User: What is the target, and where does the binder sit?

Model: It is a type II toxin-antitoxin RatA family toxin from a Gammaproteobacteria bacterium. The site spans a strand near its N-terminus, a neighbouring hairpin and part of a helix. All structures and binding effects here are computed; no binder has been made or tested.

User: Here is the target, possibly one domain of the protein: MKEISRSALLPFSAKQMFDVVNDVALYQDYLPSCSRSEVIESSPEFMVARLTLTKAGVSQQFTTRNKLVDPQRIDLQLVEGPFTSLNGYWLFSQLGNDGCKTEMNLTFDFNSRMLNATFGKVFEQVADSLVEAFCDRAKVLYSND

And the starting 76-residue minibinder: QLTPEERAENERFERALLRLGDARAEKAGSYVTVSAEEAVRLYAKASGVSLEEAERIQKRHKNDYYIVAPGPLKGV

Predicted complex (target, then binder):
Amino acid sequence: MKEISRSALLPFSAKQMFDVVNDVALYQDYLPSCSRSEVIESSPEFMVARLTLTKAGVSQQFTTRNKLVDPQRIDLQLVEGPFTSLNGYWLFSQLGNDGCKTEMNLTFDFNSRMLNATFGKVFEQVADSLVEAFCDRAKVLYSND
Amino acid sequence: QLTPEERAENERFERALLRLGDARAEKAGSYVTVSAEEAVRLYAKASGVSLEEAERIQKRHKNDYYIVAPGPLKGV
């Protein structure tokens, strides 16, 4: 079982960051290694999303059911993919008028030792770049000028 | 589970880091990572608490902190 945990202090509101992270349909347009992103079903309380991650010509696809507590939390649960388990969450905590704390936690176990050894590192590299990518997206959407 | 006082302490710590790191990220033109040791020193200086107290608060935070450059991006 691998665990990835990252957080950032960002000069955007919790609602702004929630909306950036929850706009899964746009992931394929700007997230590194995300070659396809698709919203299968959505409501105010959940979203079923399918992502394809591609690195070095190798692709893995998975589907999650995300439980939404707007604007504070997104919980991810595996529906389908090459994992024995995949769970995670995003938390968005408002810090007065200064910004928010954005937290991500992802725990996973691929269904083979080979995938854990190889794609475990890819997942870590993708997760490491996610904070910067979402911050850059938030700058595009919410910066004045 | 954090008590209400611990949550308030954590928030003050996080807001102080955001405000102080903001200038550094702006100067760098990119996000920055603040080390645990630096976070302790920055908070103690900003708040007037001892290094020991700042360290106790910092130890509740397991993750790296990234602070986005808010200057030209925030006001632009």

How do they meet?

Model: In the binder's first helix, Glu14, Leu17 and Leu18 cover target Leu9. Glu14 forms a salt bridge with target Lys101, as do Arg15 and Arg19 with target Asp98. Binder Tyr31 touches target Glu132, and Asn63 meets target Ser5, Arg6 and Ser7.

User: What does Tyr31→Pro + Tyr65→Glu do to the binder?

Model: It comes out behind in the prediction. Loop residue 31 trades target Glu132 for Cys135, while strand residue 65 still only grazes target Ser7. The binder shifts, and Asn63 loses its contact with that serine.

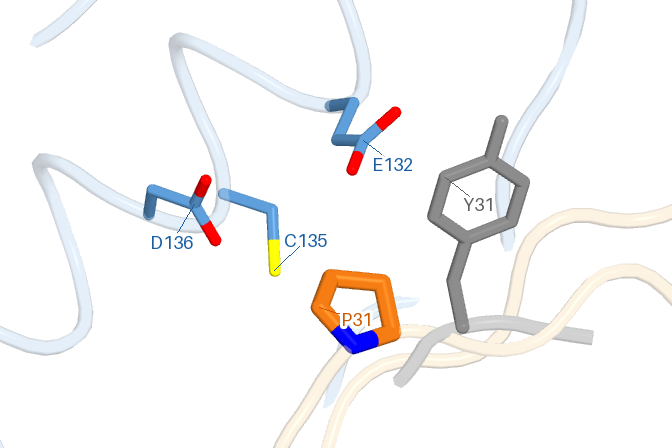
Tyr31→Pro near target Glu132, Cys135 and Asp136, with the old side chain gray, the new one orange and target residues blue. These views use one predicted model apiece and draw its polar contacts as dashes; only those that persist from model to model count as bonds in the text.

User: And Tyr31→Pro + Asn63→Ala + Tyr66→Trp?

Model: This variant is far less likely to bind, by the model, and has no reliable pose. Alanine cannot make Asn63's side-chain hydrogen bonds, but the three mutations cannot be judged separately.

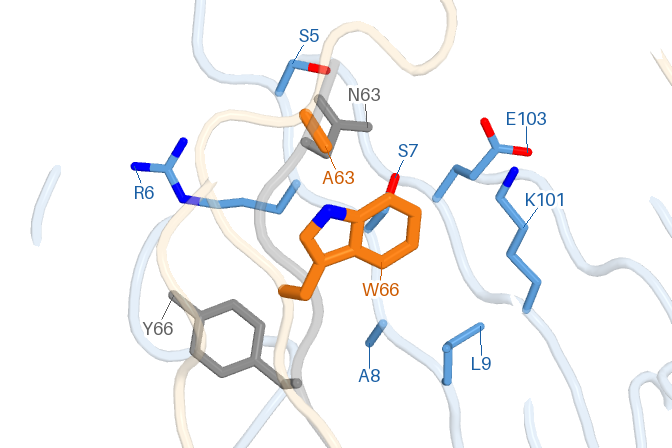
Tyr66→Trp and Asn63→Ala beside target Ser5 to Leu9 and Lys101.

User: What about Glu11→Arg + Arg41→Asp?

Model: The modelled interaction gets weaker. Arg11, in the first helix, leans on target Leu95, which glutamate only brushed; residue 41 stays off the interface. The binder moves toward target Pro11, losing Arg15's salt bridge and contacts from Tyr31 and Asn63.

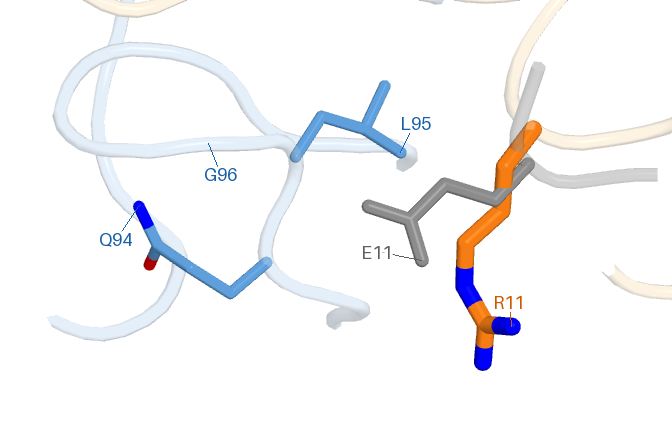
Glu11→Arg near target Gln94, Leu95 and Gly96.

User: How does Leu18→Val + Leu73→Ile fare?

Model: It scores below the starting design. Leu18 reaches target Leu9, Leu10 and Asp98, the shorter valine only Leu9. The pose shifts and loop residue Ile73 finds target Leu10, Pro11 and Leu95, apparently not enough to offset the first helix's lost contacts, including Arg15's salt bridge.

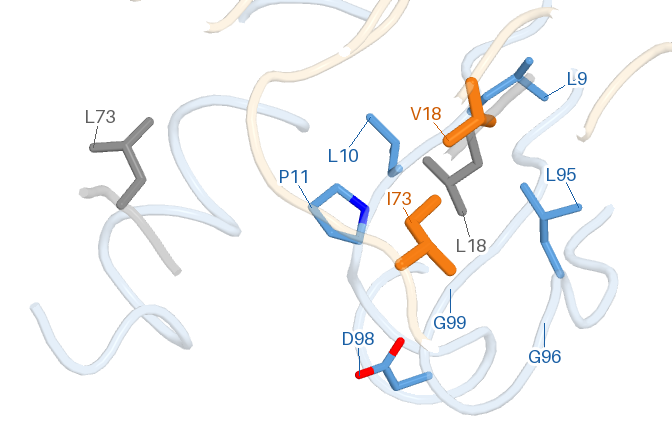
Leu18→Val and Leu73→Ile around target Leu9, Leu10, Pro11 and Leu95.

User: Arg15→Lys + Leu18→Met + His61→Trp?

Model: These are predicted to be strongly deleterious, and the placement becomes uncertain. Lysine keeps the charge and methionine the hydrophobicity, but both reshape the helix facing target Leu9 and Leu95. Tryptophan adds bulk near target Lys101. Any could be responsible.

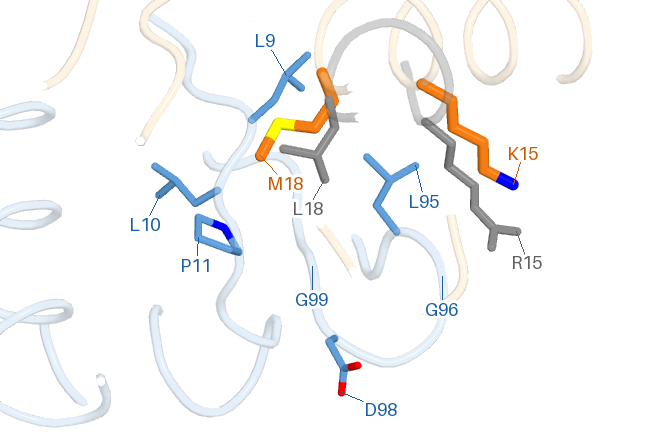
Leu18→Met and Arg15→Lys near target Leu9, Leu95 and Asp98.

User: What happens with Arg15→Trp + His61→Tyr + Asn63→Gln?

Model: The variant falls far behind in the prediction, with no dependable complex to inspect. Tryptophan cannot replace Arg15's salt bridge to target Asp98, and glutamine lengthens the side chain facing target Ser5, but neither is an established cause.

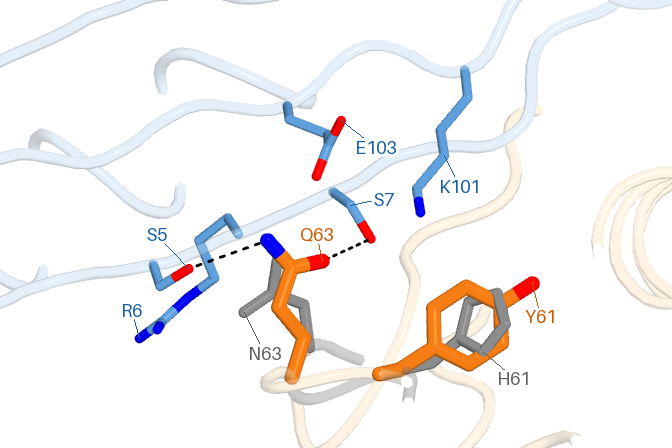
Asn63→Gln and His61→Tyr near target Ser5, Arg6, Ser7 and Lys101.

User: And Leu18→Phe + Tyr31→Pro + Leu73→Ile?

Model: Binding is much less likely, by the model, which cannot settle on a pose. A rigid ring may fit poorly where Leu18 meets target Leu9 and Leu10, though the loop mutations could also matter.

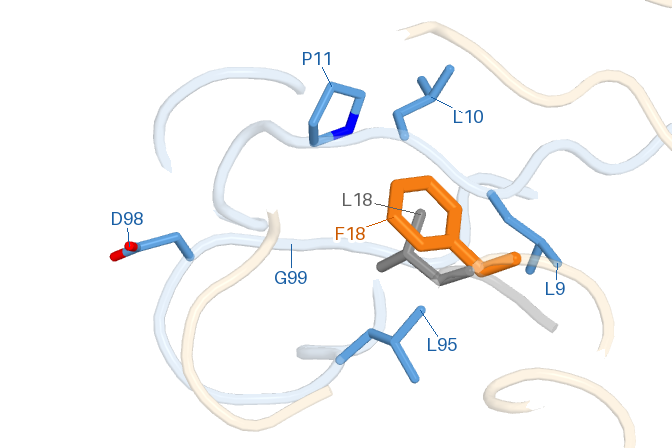
Leu18→Phe near target Leu9, Leu10 and Pro11.

User: What about Tyr65→Glu + Tyr66→Trp + Ala69→Gly?

Model: It comes out far ahead in the prediction and becomes the working design. All three lie in the binder's second strand. Trp66 rests against target Ser7, Leu9 and Lys101, where tyrosine merely skimmed the first two. Gly69 gains a backbone hydrogen bond with target Leu9, while Glu65 stays marginal.

Ile67 also pairs its backbone with target Ser7 and Leu9, so the two strands now join as in a sheet. The broad indole plausibly supports this, although Trp66 and Glu65 each appeared in a losing variant, so the credit belongs to the combination.

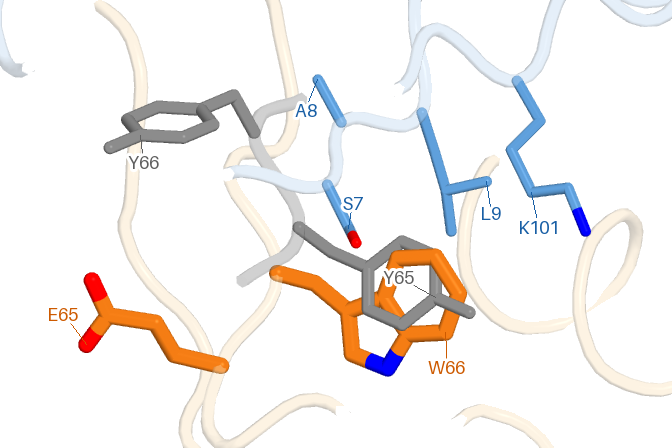
Tyr66→Trp and Tyr65→Glu beside target Ser7, Leu9 and Lys101, with the old binder laid onto the new pose.

User: From there, Ile67→Thr + Leu73→Met + Val76→Ile?

Model: The modelled interaction weakens. Thr67 keeps the backbone bonds and touches target Ala8, but loses Arg6 and Val131, suggesting that a small polar side chain fills this spot poorly. Binder residues 73 and 76 make no lasting contact before or after.

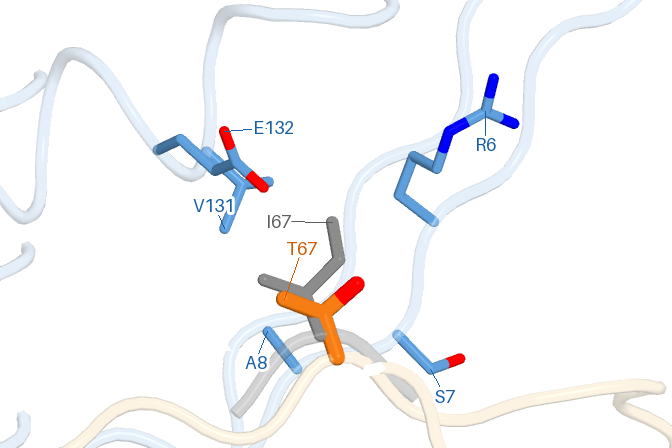
Ile67→Thr near target Arg6, Ala8 and Val131.

User: Glu11→Ile + Asn63→Ser + Gly69→Val?

Model: This scores below the working design. Val69 keeps its backbone bond and adds target Leu10, Pro11, Cys135 and Lys139, while Ser63 hydrogen-bonds to target Ser7. Ile11 makes no contact, and the pose shifts, taking Tyr31 off target Cys135. Extra contacts alone evidently do not ensure a better fit.

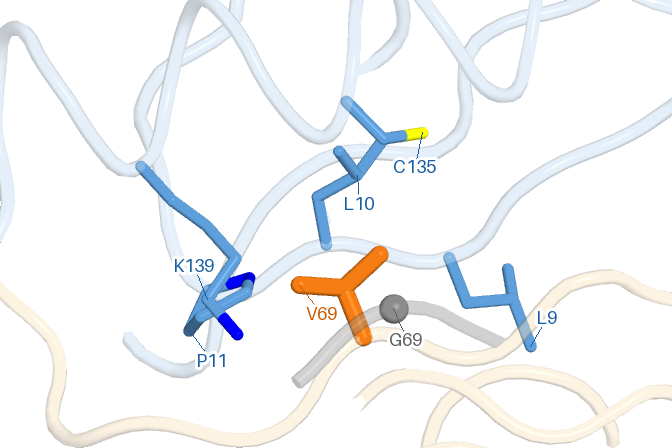
Gly69→Val among target Leu10, Pro11, Cys135 and Lys139.

User: How about Glu11→Arg + Glu14→Asp?

Model: The pair is predicted to be highly deleterious. Asp14 keeps the salt bridge to target Lys101 but no longer reaches Leu9, and Arg11 has no stable partner. Glutamate's extra carbon may matter, and aspartate also suits helices less well.

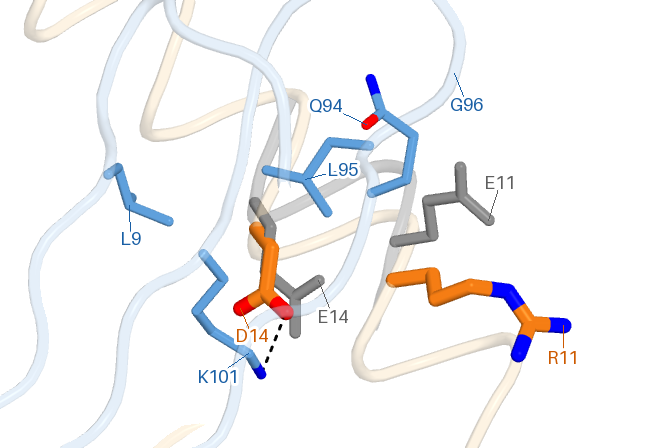
Glu14→Asp and Glu11→Arg near target Leu9, Leu95 and Lys101.

User: And Trp66→Tyr + Leu73→Phe?

Model: The modelled interaction gets much weaker. Tyr66 keeps only target Leu9, giving up Ser7 and Lys101, and Ile67 loses its backbone bond to target Ser7. Phe73 gains target Pro11 and Asp98, which apparently cannot compensate for the loosened strand.

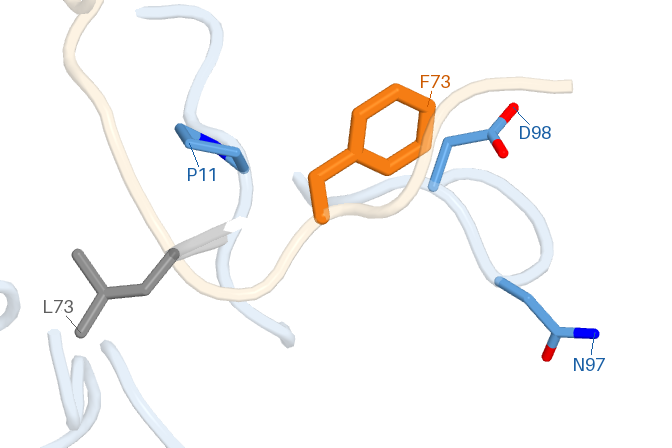
Leu73→Phe near target Pro11, Asn97 and Asp98, with the old binder laid onto the new pose.

User: What does Arg15→Leu + Tyr31→Phe + Leu73→Lys do?

Model: It is predicted to be about neutral, so the working design stays. Leu15 keeps target Leu95 without the salt bridge. Phe31 retains target Cys135 but loses tyrosine's hydrogen bonds to Glu132 and Asp136. Lys73 reaches target Asn144 and Asp145. Either the lost polar bonds matter little or the new contacts offset them.

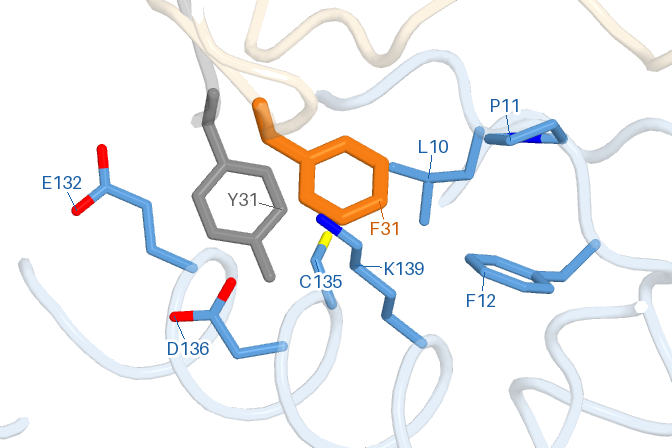
Tyr31→Phe near target Glu132, Cys135 and Asp136.

User: Glu14→His + Ile67→Val + Leu73→Thr?

Model: This is far less likely to bind, by the model, and no trustworthy pose emerges. Histidine removes the negative charge facing target Lys101, and valine shortens the side chain facing target Val131, so two central contacts may suffer together.

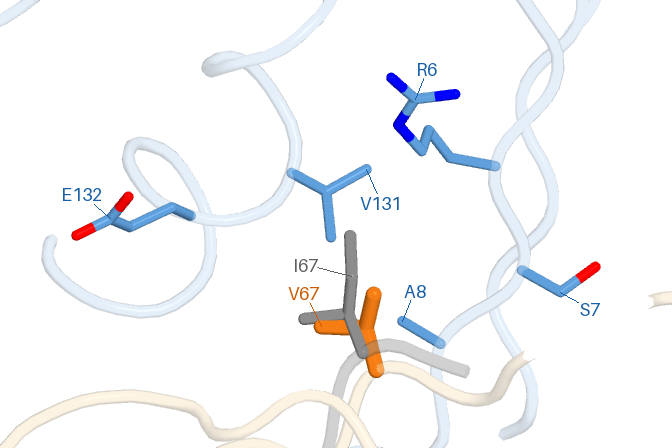
Ile67→Val near target Arg6, Ala8 and Val131.

User: What about Ile67→Tyr + Pro72→Met?

Model: It comes out behind in the prediction. Tyr67 preserves the strand pairing but touches target Glu132 instead of Val131, and loop residue Met72 loses proline's contact with target Pro11. Like threonine, tyrosine gives up Val131, hinting that this nonpolar contact matters.

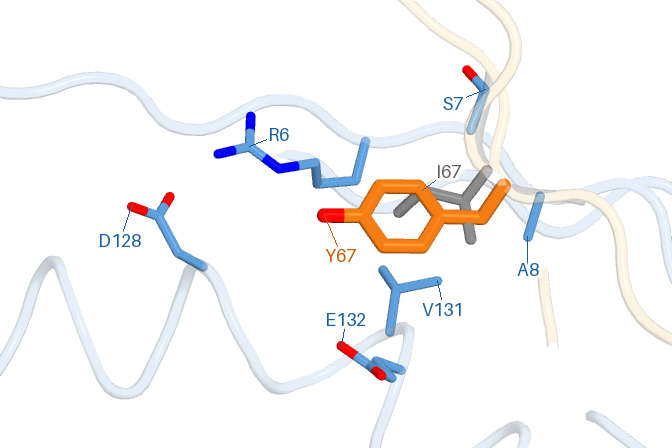
Ile67→Tyr near target Arg6, Val131 and Glu132.

User: And Gly21→Met + Tyr31→Pro?

Model: This scores above the working design and replaces it. Pro31 sits against target Glu132 and Cys135, without tyrosine's hydrogen bonds. Binder Leu73 now meets target Pro11, and Gly75's backbone bonds to target Asn97 and Asp98, while Arg15 and Leu18 leave Asp98.

Met21 has no lasting target contact, but replacing glycine may steady the first helix. Pro31 appeared in three losing variants on the starting design, so any benefit may depend on Met21 or the paired strand.

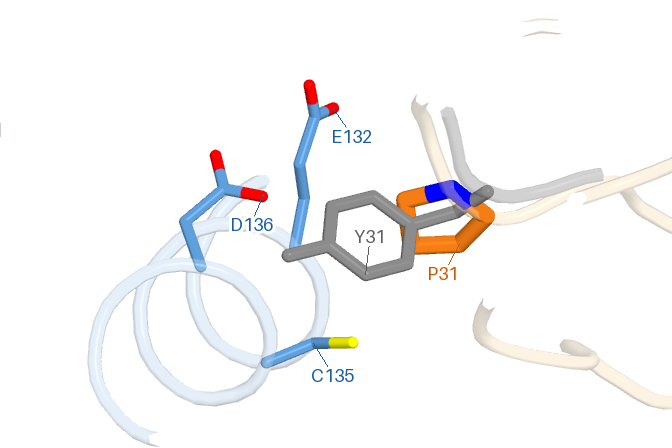
Tyr31→Pro beside target Glu132, Cys135 and Asp136.

User: From that design, Glu11→Gln + Leu17→Lys?

Model: Predicted binding becomes much weaker, and the pose is unresolved. Lysine puts a charge where Leu17 covers hydrophobic target Leu9. That seems the likelier cause, since Glu11 is peripheral, though every variant altering Glu11 has also fallen behind.

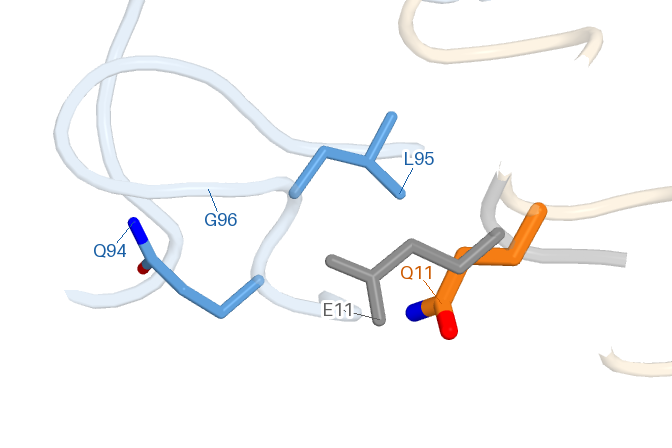
Glu11→Gln near target Gln94, Leu95 and Gly96.

User: How does Gly71→Val + Leu73→Phe fare?

Model: It is predicted to be deleterious. Residue 71 still only brushes target Pro11, Phe73 loses leucine's contact there, and Gly75's bonds to target Asn97 and Asp98 disappear. The bulkier pair may change the loop's path.

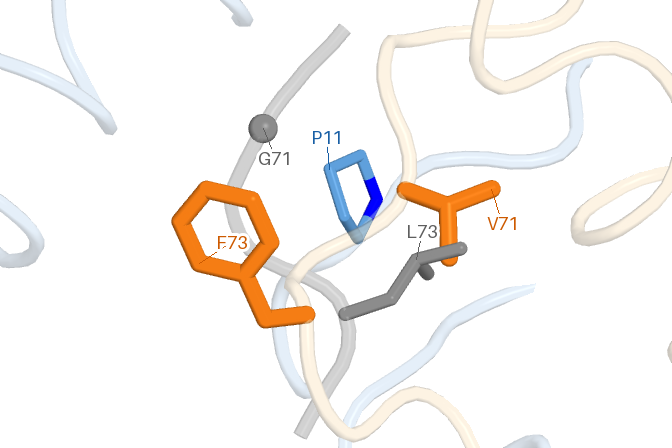
Leu73→Phe and Gly71→Val near target Pro11, with the old binder laid onto the new pose.

User: And Asn63→Asp + Trp66→Tyr?

Model: The variant scores far below the working design. Asp63 hydrogen-bonds to target Ser7, but Tyr66 hardly reaches target Leu9, and Ile67 loses target Arg6 and its backbone bond to Ser7. Both variants restoring tyrosine break that bond, suggesting that tryptophan holds the strand in place.

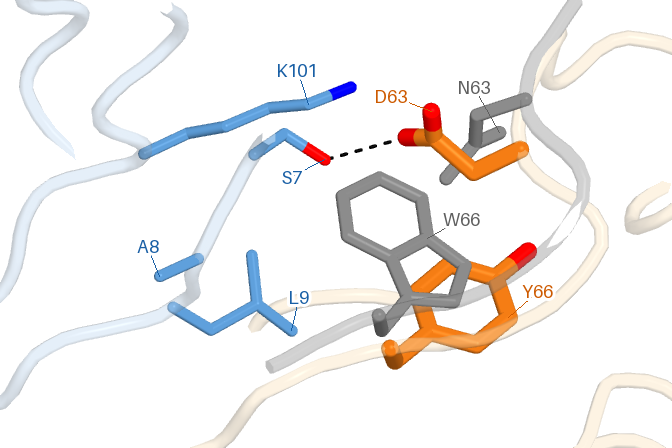
Trp66→Tyr and Asn63→Asp beside target Ser7, Leu9 and Lys101.

User: Which design is best overall?

Model: The one carrying Gly21→Met + Tyr31→Pro + Tyr65→Glu + Tyr66→Trp + Ala69→Gly. It is far more likely to bind than the start, by the model, and its predicted interface is confident.

Its sequence: QLTPEERAENERFERALLRLMDARAEKAGSPVTVSAEEAVRLYAKASGVSLEEAERIQKRHKNDEWIVGPGPLKGV

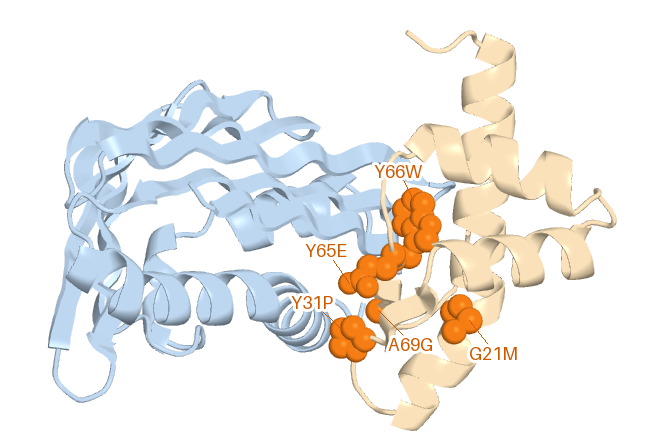
The final complex, with the target pale blue, the binder pale orange and side chains that differ from the start as orange spheres.

User: So what does this target want from a binder?

Model: The predictions favor a strand paired with target Ser7 and Leu9 through the backbones of binder residues 67 and 69. They prefer tryptophan at 66, spanning target Ser7, Leu9 and Lys101, isoleucine at 67, reaching target Val131, and glycine at 69. On the binder's helix, they favor leucines at 17 and 18 over target Leu9, and glutamate at 14, long enough to touch that leucine while pairing with target Lys101.

At the edges, the best design rests Pro31 on the target helix and Leu73 on target Pro11, while Arg15's salt bridge looks dispensable. Since mutations always came in groups, each preference is an inference. The predictions argue against shrinking residues 14, 18 or 66, charging 17, placing a polar or aromatic side chain at 67, and adding edge contacts at the expense of the strand pairing.